# Designing a nanobody against a Deinococcus antitoxin domain

Our target is the antitoxin Xre/MbcA/ParS-like toxin-binding domain-containing protein from Deinococcus hopiensis.

Target sequence: MRENKDLNPVKLAALLGMSVAELAQAVGSDAAVLQRESATISDLQSKLHPVAMLAHTLTQQLGSPESVRLWLRLPNAELDGLLPITFVLEGHAKDLEPLVRLSAEGVFS

Starting nanobody, numbered sequentially along the chain: QVQLVESGGGLVQVGGSLRLSCVVSGSTVNSPYMGWYRQAPGKRREMVADILIRSNIKYAGSVKGRFTISRDNAKKTSYLQMNNVKPEDTGVYYCRLGRRPPYWGQGTQVTVSS

Predicted complex (target, then binder):
């Protein structure tokens, strides 16, 4: 279930087991900008959206923050053994969305 | 230290083929993104092709249908197959690993002669 229109970057980072600095890297922003209470600038929310969508999908599929953090940090055969978290950090979170259903279910192989 | 080494450049005749290789060595940096860029004399460096893992591939319009990018993650190697080369393909070709931060090789010269 998607949050309201004003995504909370600190809570998002915590859910994914990332520092605010790592989330800033992932979305191409400054950590200081993400930590401000008024981080509601449309551009920032747009940059956060792919990561937030991935976090929502993972939570729905895996059921807990601990499982989400673990999944992001385990080698993934569908990613040629790469860690899903490296996709997030490099700004490729949207490319993981289709894969998450396959990996979480273990059926599609 | 991450080190990218390009090879396979050289002189090739118009209409010919050349295969470039880029081997990543050093640290444990494993990025889903690899790319090839080129720079002609007096021009800015431009993207030629990139690949996200094995299959999410983009090409510059000027090379689409003639060049093919691929990668072998086990060997930490990217390839650029250049077919039907044209004079405008002349330049220094650079391998790129990653997006944030990017790592670059030193480049390999490709010269297309008539």
């Amino acid at each position: 279930m998607r949050e309201n229109k004003d995504l909370n970057p600190v809570k998002l980072a915590a859910l994914l087991g990332m520092s605010v600095a790592e989330l800033a890297q992932a979305v191409g922003s400054d950590a200081a900008v993400l930590q401000r209470e008024s981080a509601t600038i449309s551009d920032l929310q747009s940059k956060l959206h792919p990561v937030a969508m991935l976090a929502h999908t993972l939570t729905q599929q895996l059921g807990s923050p601990e499982s989400v953090r673990l999944w992001l940090r385990l080698p993934n055969a569908e990613l040629d053994g790469l860690l899903p978290i490296t996709f997030v950090l490099e700004g490729h979170a949207k490319d993981l969305e289709p894969l998450v259903r396959l990996s979480a279910e273990g059926v599609f192989s | 230290q991450v080190q990218l080494v390009e090879s396979g450049g050289g002189l090739v005749q118009v209409g010919g083929s050349l295969r470039l290789s880029c081997v990543v060595s050093g640290s444990t940096v494993n990025s889903p993104y690899m790319g090839w860029y080129r720079q002609a004399p007096g021009k800015r460096r431009e993207m030629v092709a990139d690949i996200l893992i094995r299959s999410n591939i983009k090409y510059a319009g000027s090379v689409k249908g003639r060049f093919t990018i691929s990668r072998d993650n086990a060997k930490k190697t990217s390839y650029l197959q250049m077919n039907n080369v044209k004079p405008e393909d002349t330049g220094v070709y650079y391998c790129r690993l990653g997006r944030r931060p990017p790592y670059w090789g030193q480049g390999t010269q490709v010269t297309v002669s008539s």

Every structure and every change in binding we discuss is computed rather than measured.

## L52I

We begin with L52I, taking the starting design as our reference. The binder's L52, in CDR2, rests against target F87, H92 and D95.

The mutation has essentially no predicted effect on binding, so the reference stays. Isoleucine keeps only H92, but binder P32 and R99 now reach that histidine too, which may compensate.

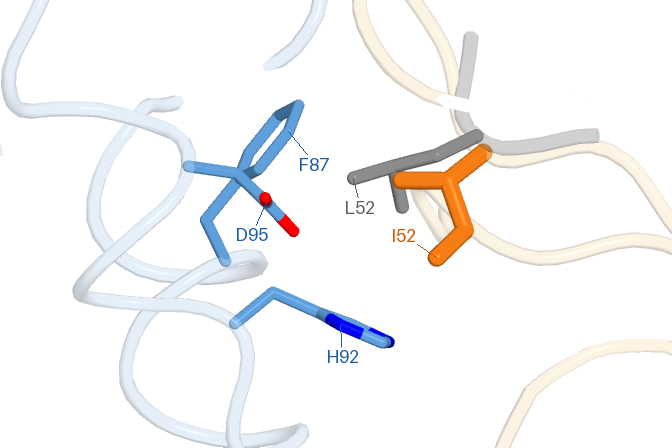
L52I beside target F87, H92 and D95, with the old side chain gray, the new one orange and target residues blue. Throughout, dashed lines are the polar contacts of just the one model drawn; a bond that most other predictions lack is treated as absent in the text.

## G98A+R100P

Next is G98A+R100P, in CDR3. G98 grazes target E90, while R100 lies against target Q25 and E90 and hydrogen-bonds to Q25 and the A26 backbone.

The pair is likely detrimental to binding, and we drop it. No reliable pose emerges. Proline lacks arginine's reach and hydrogen-bond donors, but alanine could share the blame.

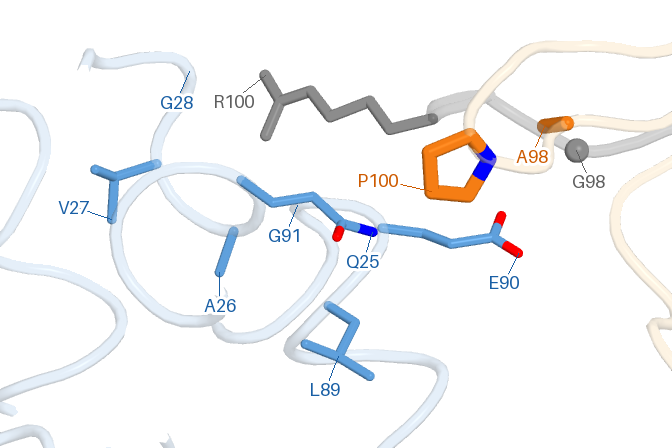
G98A+R100P laid onto the reference pose, near target Q25, A26, E90 and G91.

## P32D

P32D takes us to CDR1, where the proline sits against target F87 and E90.

Predicted binding goes down, and we keep proline. The variant cannot be placed with confidence. A carboxylate plausibly fits poorly between an aromatic ring and another acid.

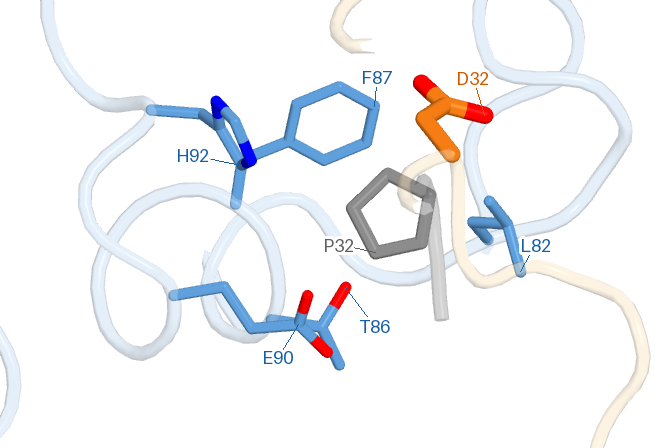
P32D laid onto the reference pose, near target T86, F87 and E90.

## R54L+N56H

Now consider R54L+N56H, in CDR2. R54 brushes target E78 and D80, and N56 brushes target D95.

For this variant, the expected strength of binding shrinks, so neither mutation stays. The pose is uncertain. Losing a positive charge beside acids may hurt, though we cannot separate the two changes.

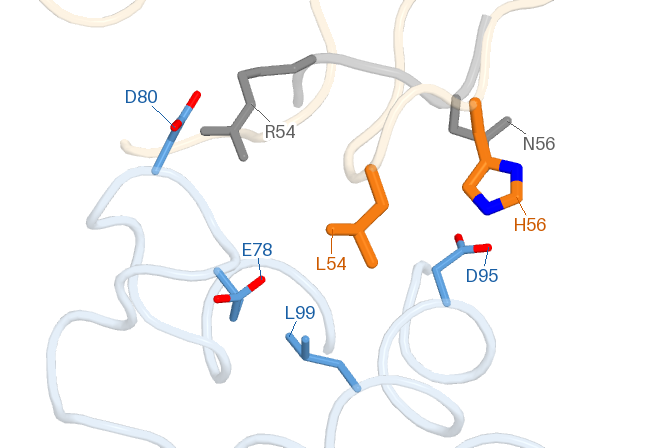
R54L+N56H laid onto the reference pose, near target E78, D80 and D95.

## S31G+I53K

In S31G+I53K, we replace a serine that hydrogen-bonds to target E90 and an isoleucine nestled against target L79, L82 and F87.

With both, engagement will likely be preserved, and the reference stands. Glycine loses the hydrogen bond, and lysine only skims target E78, L79, D80 and D95. New contacts may offset this, including a hydrogen bond from binder framework residue N73 to the target's D80 backbone.

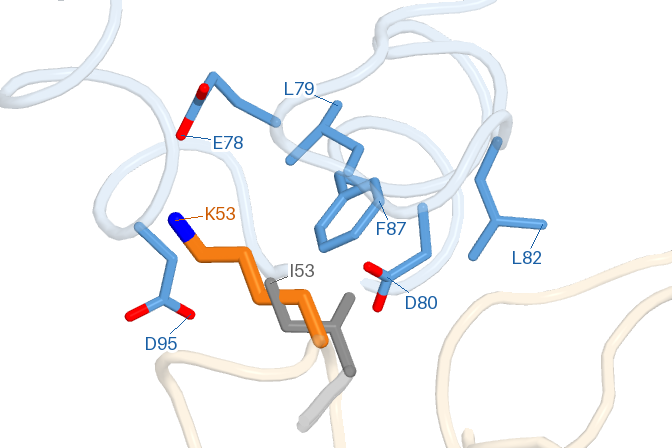
I53K among target E78, L79, D80, L82, F87 and D95.

## P32H

P32H returns us to the proline against target F87 and E90.

Histidine weakens predicted binding and is set aside. We get no trustworthy pose. Since aspartate also fares poorly, proline's compact shape or its hold on the loop may matter more than charge.

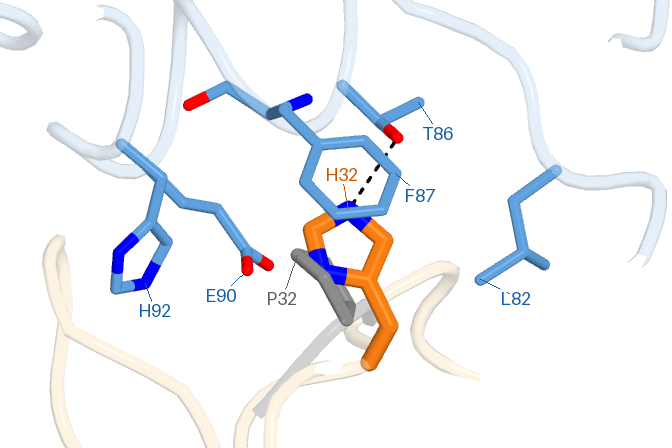
P32H beside target L82, T86, F87, E90 and H92.

## P101R

P101R changes a CDR3 proline that has no lasting contact with the target.

This is likely beneficial for binding, and the variant becomes our reference. Arginine reaches target Q25, and the backbone of binder R100 trades a hydrogen bond with Q25 for one with target E90, while binder S31 loses its bond to E90. Longer reach, a freer backbone or positive charge near an acid could each contribute.

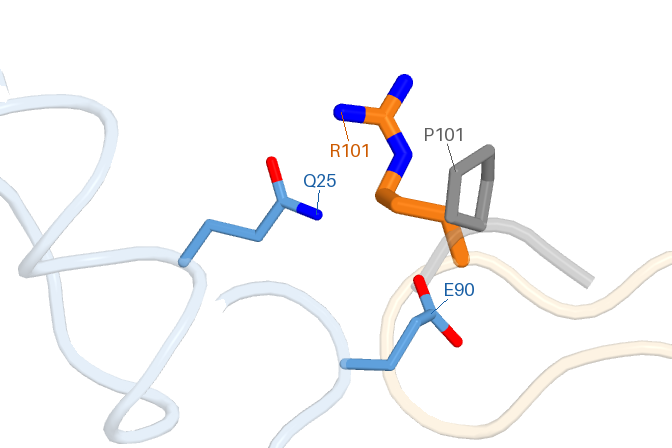
P101R with target Q25 and E90.

## L52S+R99G

With P101R in place, we try L52S+R99G. L52 touches target F87, H92 and D95, and R99 hydrogen-bonds to target E90 through its own backbone and to the backbone of target G91.

Predicted binding heads sharply downward, and we discard the pair. No dependable pose remains. Shortening both side chains probably removes too much of the interface.

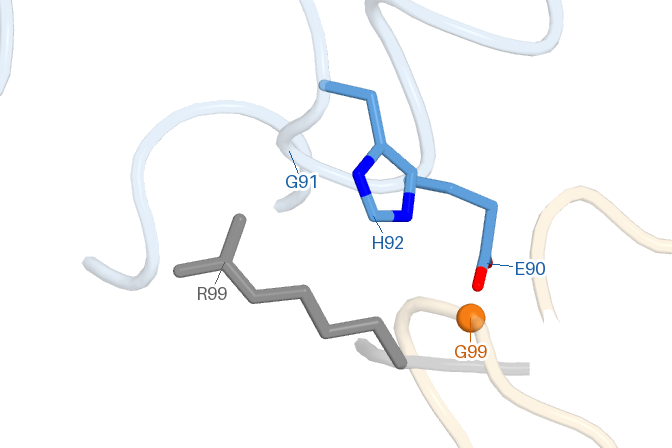
R99G laid onto the reference pose, near target E90, G91 and H92.

## G98V

G98V alters only the CDR3 glycine that grazes target E90.

The computed strength of binding shrinks greatly, so glycine stays. The complex has no convincing arrangement, and that faint contact hardly explains why. Perhaps the loop needs glycine's small size or unusual backbone angles.

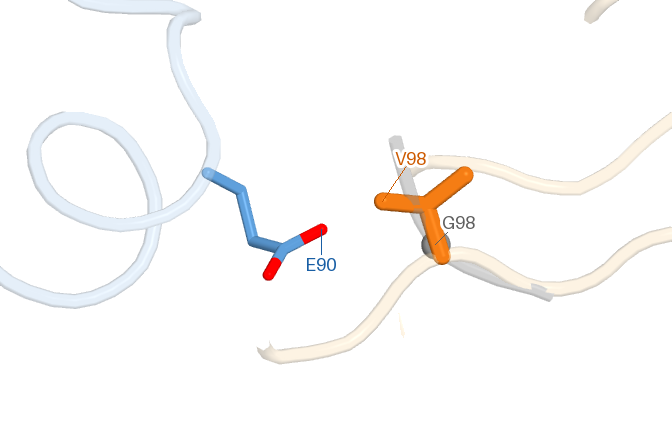
G98V laid onto the reference pose, beside target E90.

## N30L+L52I

Next comes N30L+L52I. N30, in CDR1, leans on target L82, and L52 on target F87, H92 and D95.

If the binder takes on both, its engagement will likely be enhanced, and this is our new reference. L30 only brushes target L82 and T86, and I52 holds H92. Around them, binder V29, S31 and P32 gain packing on target T86, E90 and L82 respectively, although binder R54 loses a salt bridge to target D80. CDR1 may be settling more snugly. L52I was neutral earlier, which points toward N30L or the combination.

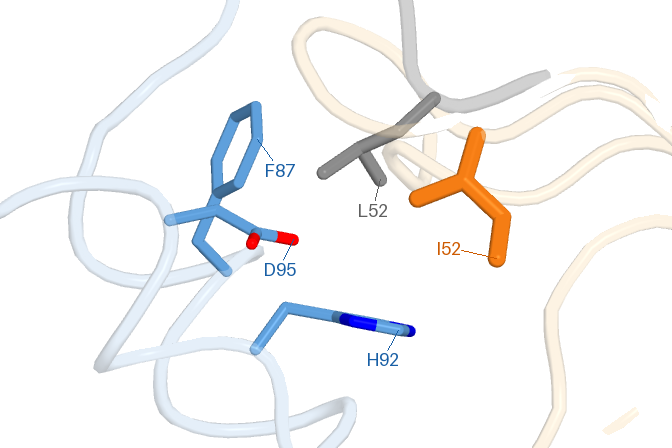
L52I beside target F87, H92 and D95.

## V29D+I53T

In V29D+I53T, the CDR1 valine starts against target L83 and T86, and the CDR2 isoleucine against target L79 and F87.

The pair greatly weakens predicted binding, and we leave it behind. D29 retains only L83, T53 only F87, and binder S31 and P32 lose their recently gained packing. Putting a charge against a leucine may be costly, but either mutation could be responsible.

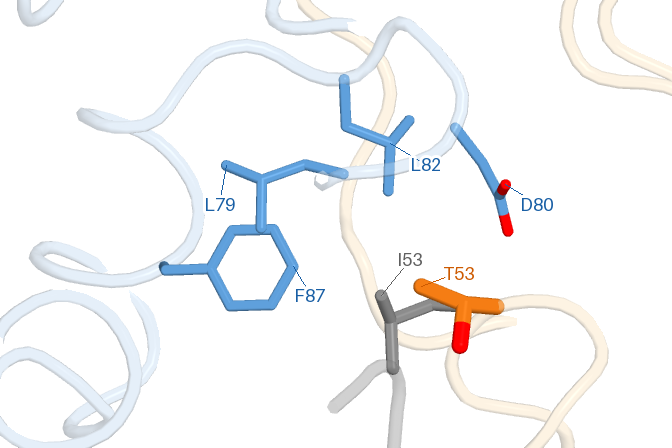
I53T near target L79, D80, L82 and F87.

## P32W+R101Y

P32W+R101Y introduces aromatic rings in CDR1 and CDR3. P32 now meets target L82, T86, F87 and E90, while R101 lightly touches target Q25 and E90.

This is likely very detrimental to binding, so the reference holds. The pose is unresolved. Tryptophan may crowd proline's niche, and tyrosine also removes a positive charge.

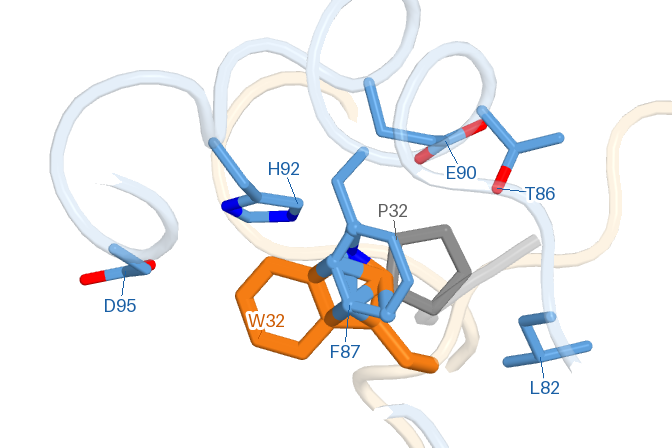
P32W among target L82, T86, F87, E90, H92 and D95.

## K58N

K58N changes a CDR2 lysine with no persistent target contact.

Predicted binding moves neither up nor down, and we retain lysine. Binder I53 picks up target L82, but asparagine itself makes no stable contact, consistent with a position outside the interface.

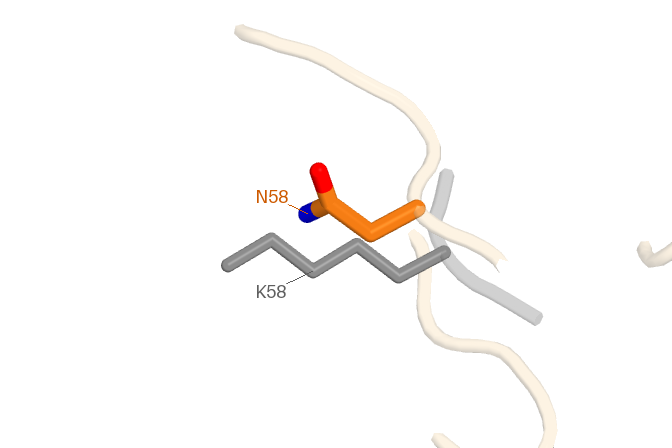
K58N, with no target residue close enough to be drawn.

## G98K+R101E

G98K+R101E brings us back to CDR3, where G98 skims target E90 and R101 skims target Q25 and E90.

The expected strength of binding falls steeply, and we keep neither mutation. The binder shifts: K98 packs and forms a backbone hydrogen bond with target H92, while E101 loses steady contact. Binder Y33 gains a hydrogen bond to target D95, but S31, P32 and I52 each give up a packing partner. Lysine may distort the loop, and target E90 may repel glutamate.

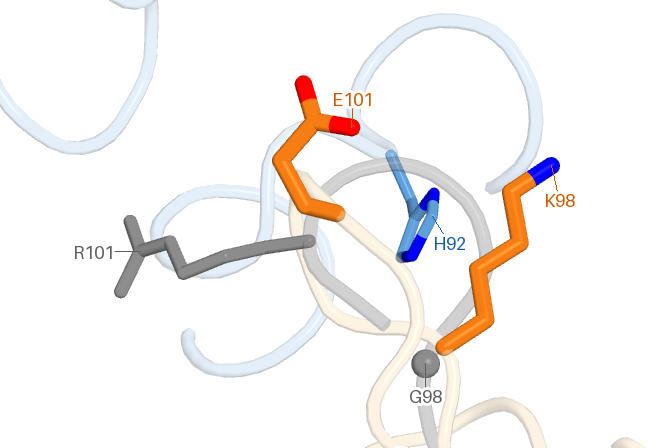
G98K+R101E with the old binder laid onto the new pose, showing target H92.

## S31H+G98H

S31H+G98H replaces two small residues near target E90. S31 rests against it, and G98 just reaches it.

With these histidines, engagement will likely be severely impaired, and the reference is unchanged. We cannot place the binder confidently. Crowding is plausible, and G98V suggests that losing the glycine might be enough.

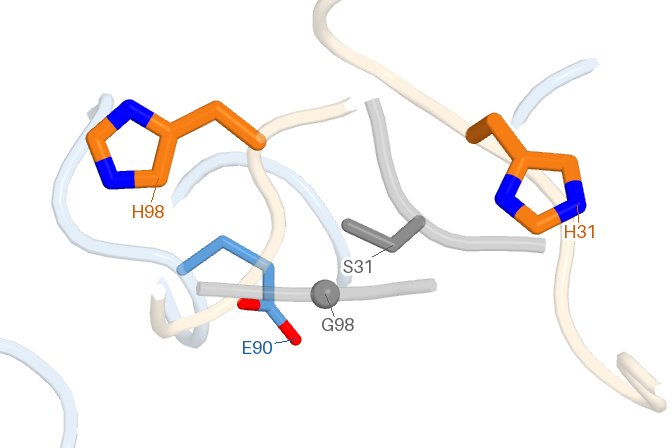
S31H+G98H beside target E90.

## I53T+K58N

Now we combine I53T+K58N. I53 lies against target L79 and F87, while K58 has no steady partner.

The pair improves predicted binding and becomes the reference. T53 keeps F87. Nearby, binder I52 regains F87, R54 restores its salt bridge to target D80, and N56 hydrogen-bonds to target D95, though some packing is lost elsewhere. The smaller threonine may let CDR2 reseat. K58N alone was neutral, so I53T or the pairing probably matters, and V29D becomes the likelier cause of the V29D+I53T loss.

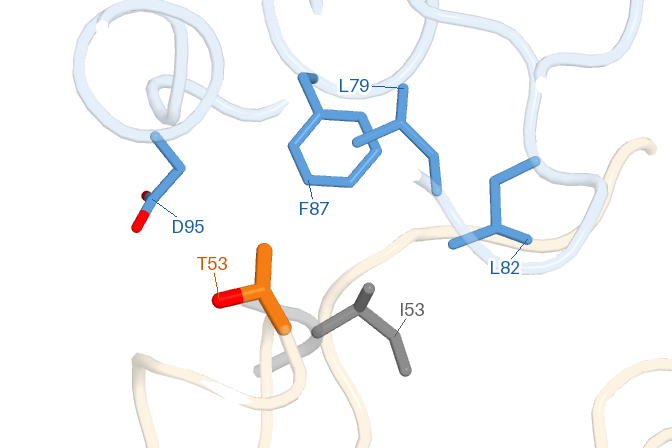
I53T near target L79, L82, F87 and D95.

## R54V

R54V replaces the CDR2 arginine that forms a salt bridge with target D80.

Relative to the reference, this is likely detrimental to binding, so arginine stays. Valine packs against target L79 and F87, but binder I52 loses F87 and H92, and binder S31 loses a hydrogen bond to target E90. The new packing apparently cannot replace the charge pair and those contacts.

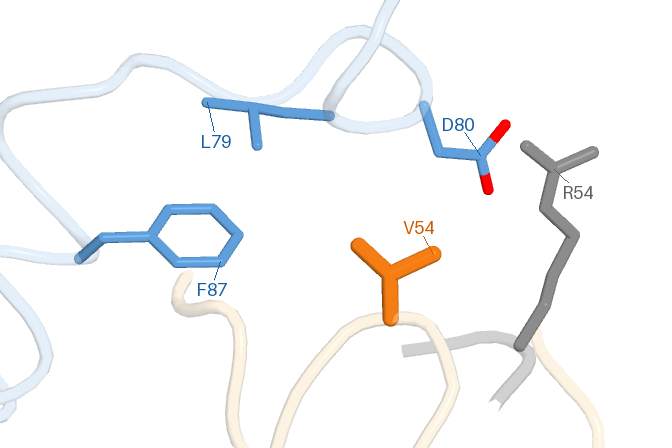
R54V with the old binder laid onto the new pose, near target L79, D80 and F87.

## What the predictions favor

The best design carries N30L+L52I+I53T+K58N+P101R. It has a confidently modelled interface and is predicted to bind far better than the start.

Final sequence: QVQLVESGGGLVQVGGSLRLSCVVSGSTVLSPYMGWYRQAPGKRREMVADIITRSNINYAGSVKGRFTISRDNAKKTSYLQMNNVKPEDTGVYYCRLGRRRPYWGQGTQVTVSS

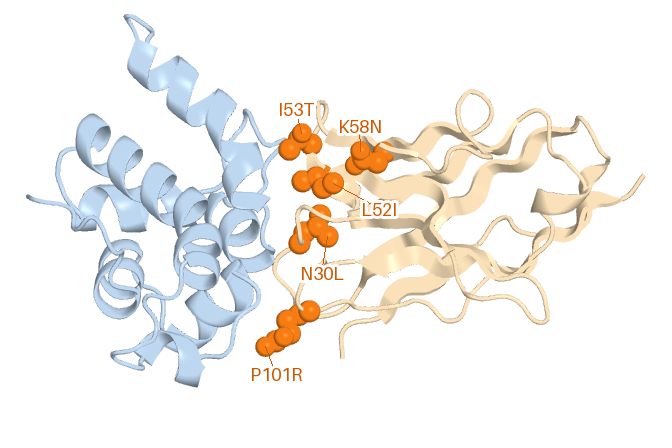
The final complex, with the target pale blue, the binder pale orange and side chains that differ from the start as orange spheres.

So what does this target want? The predictions favor modest, mostly nonpolar side chains over its L82, L83, T86, F87 and H92. The binder supplies V29, L30 and P32 from CDR1, and I52 and the small, polar T53 from CDR2.

Around that patch, they favor hydrogen bonds and positive charge. Binder R54 pairs with target D80, N56 with D95, and S31 with E90. In CDR3, R99, R100 and R101 cover target Q25, A26, E90 and G91, often through backbone hydrogen bonds. Binder position 58 appears tolerant.

The clearest things to avoid are replacing the binder's G98 or P32 and trading its R54 for a hydrophobic residue. Paired mutations also caution against an acid at binder position 29 or 101 and against removing the CDR3 arginines.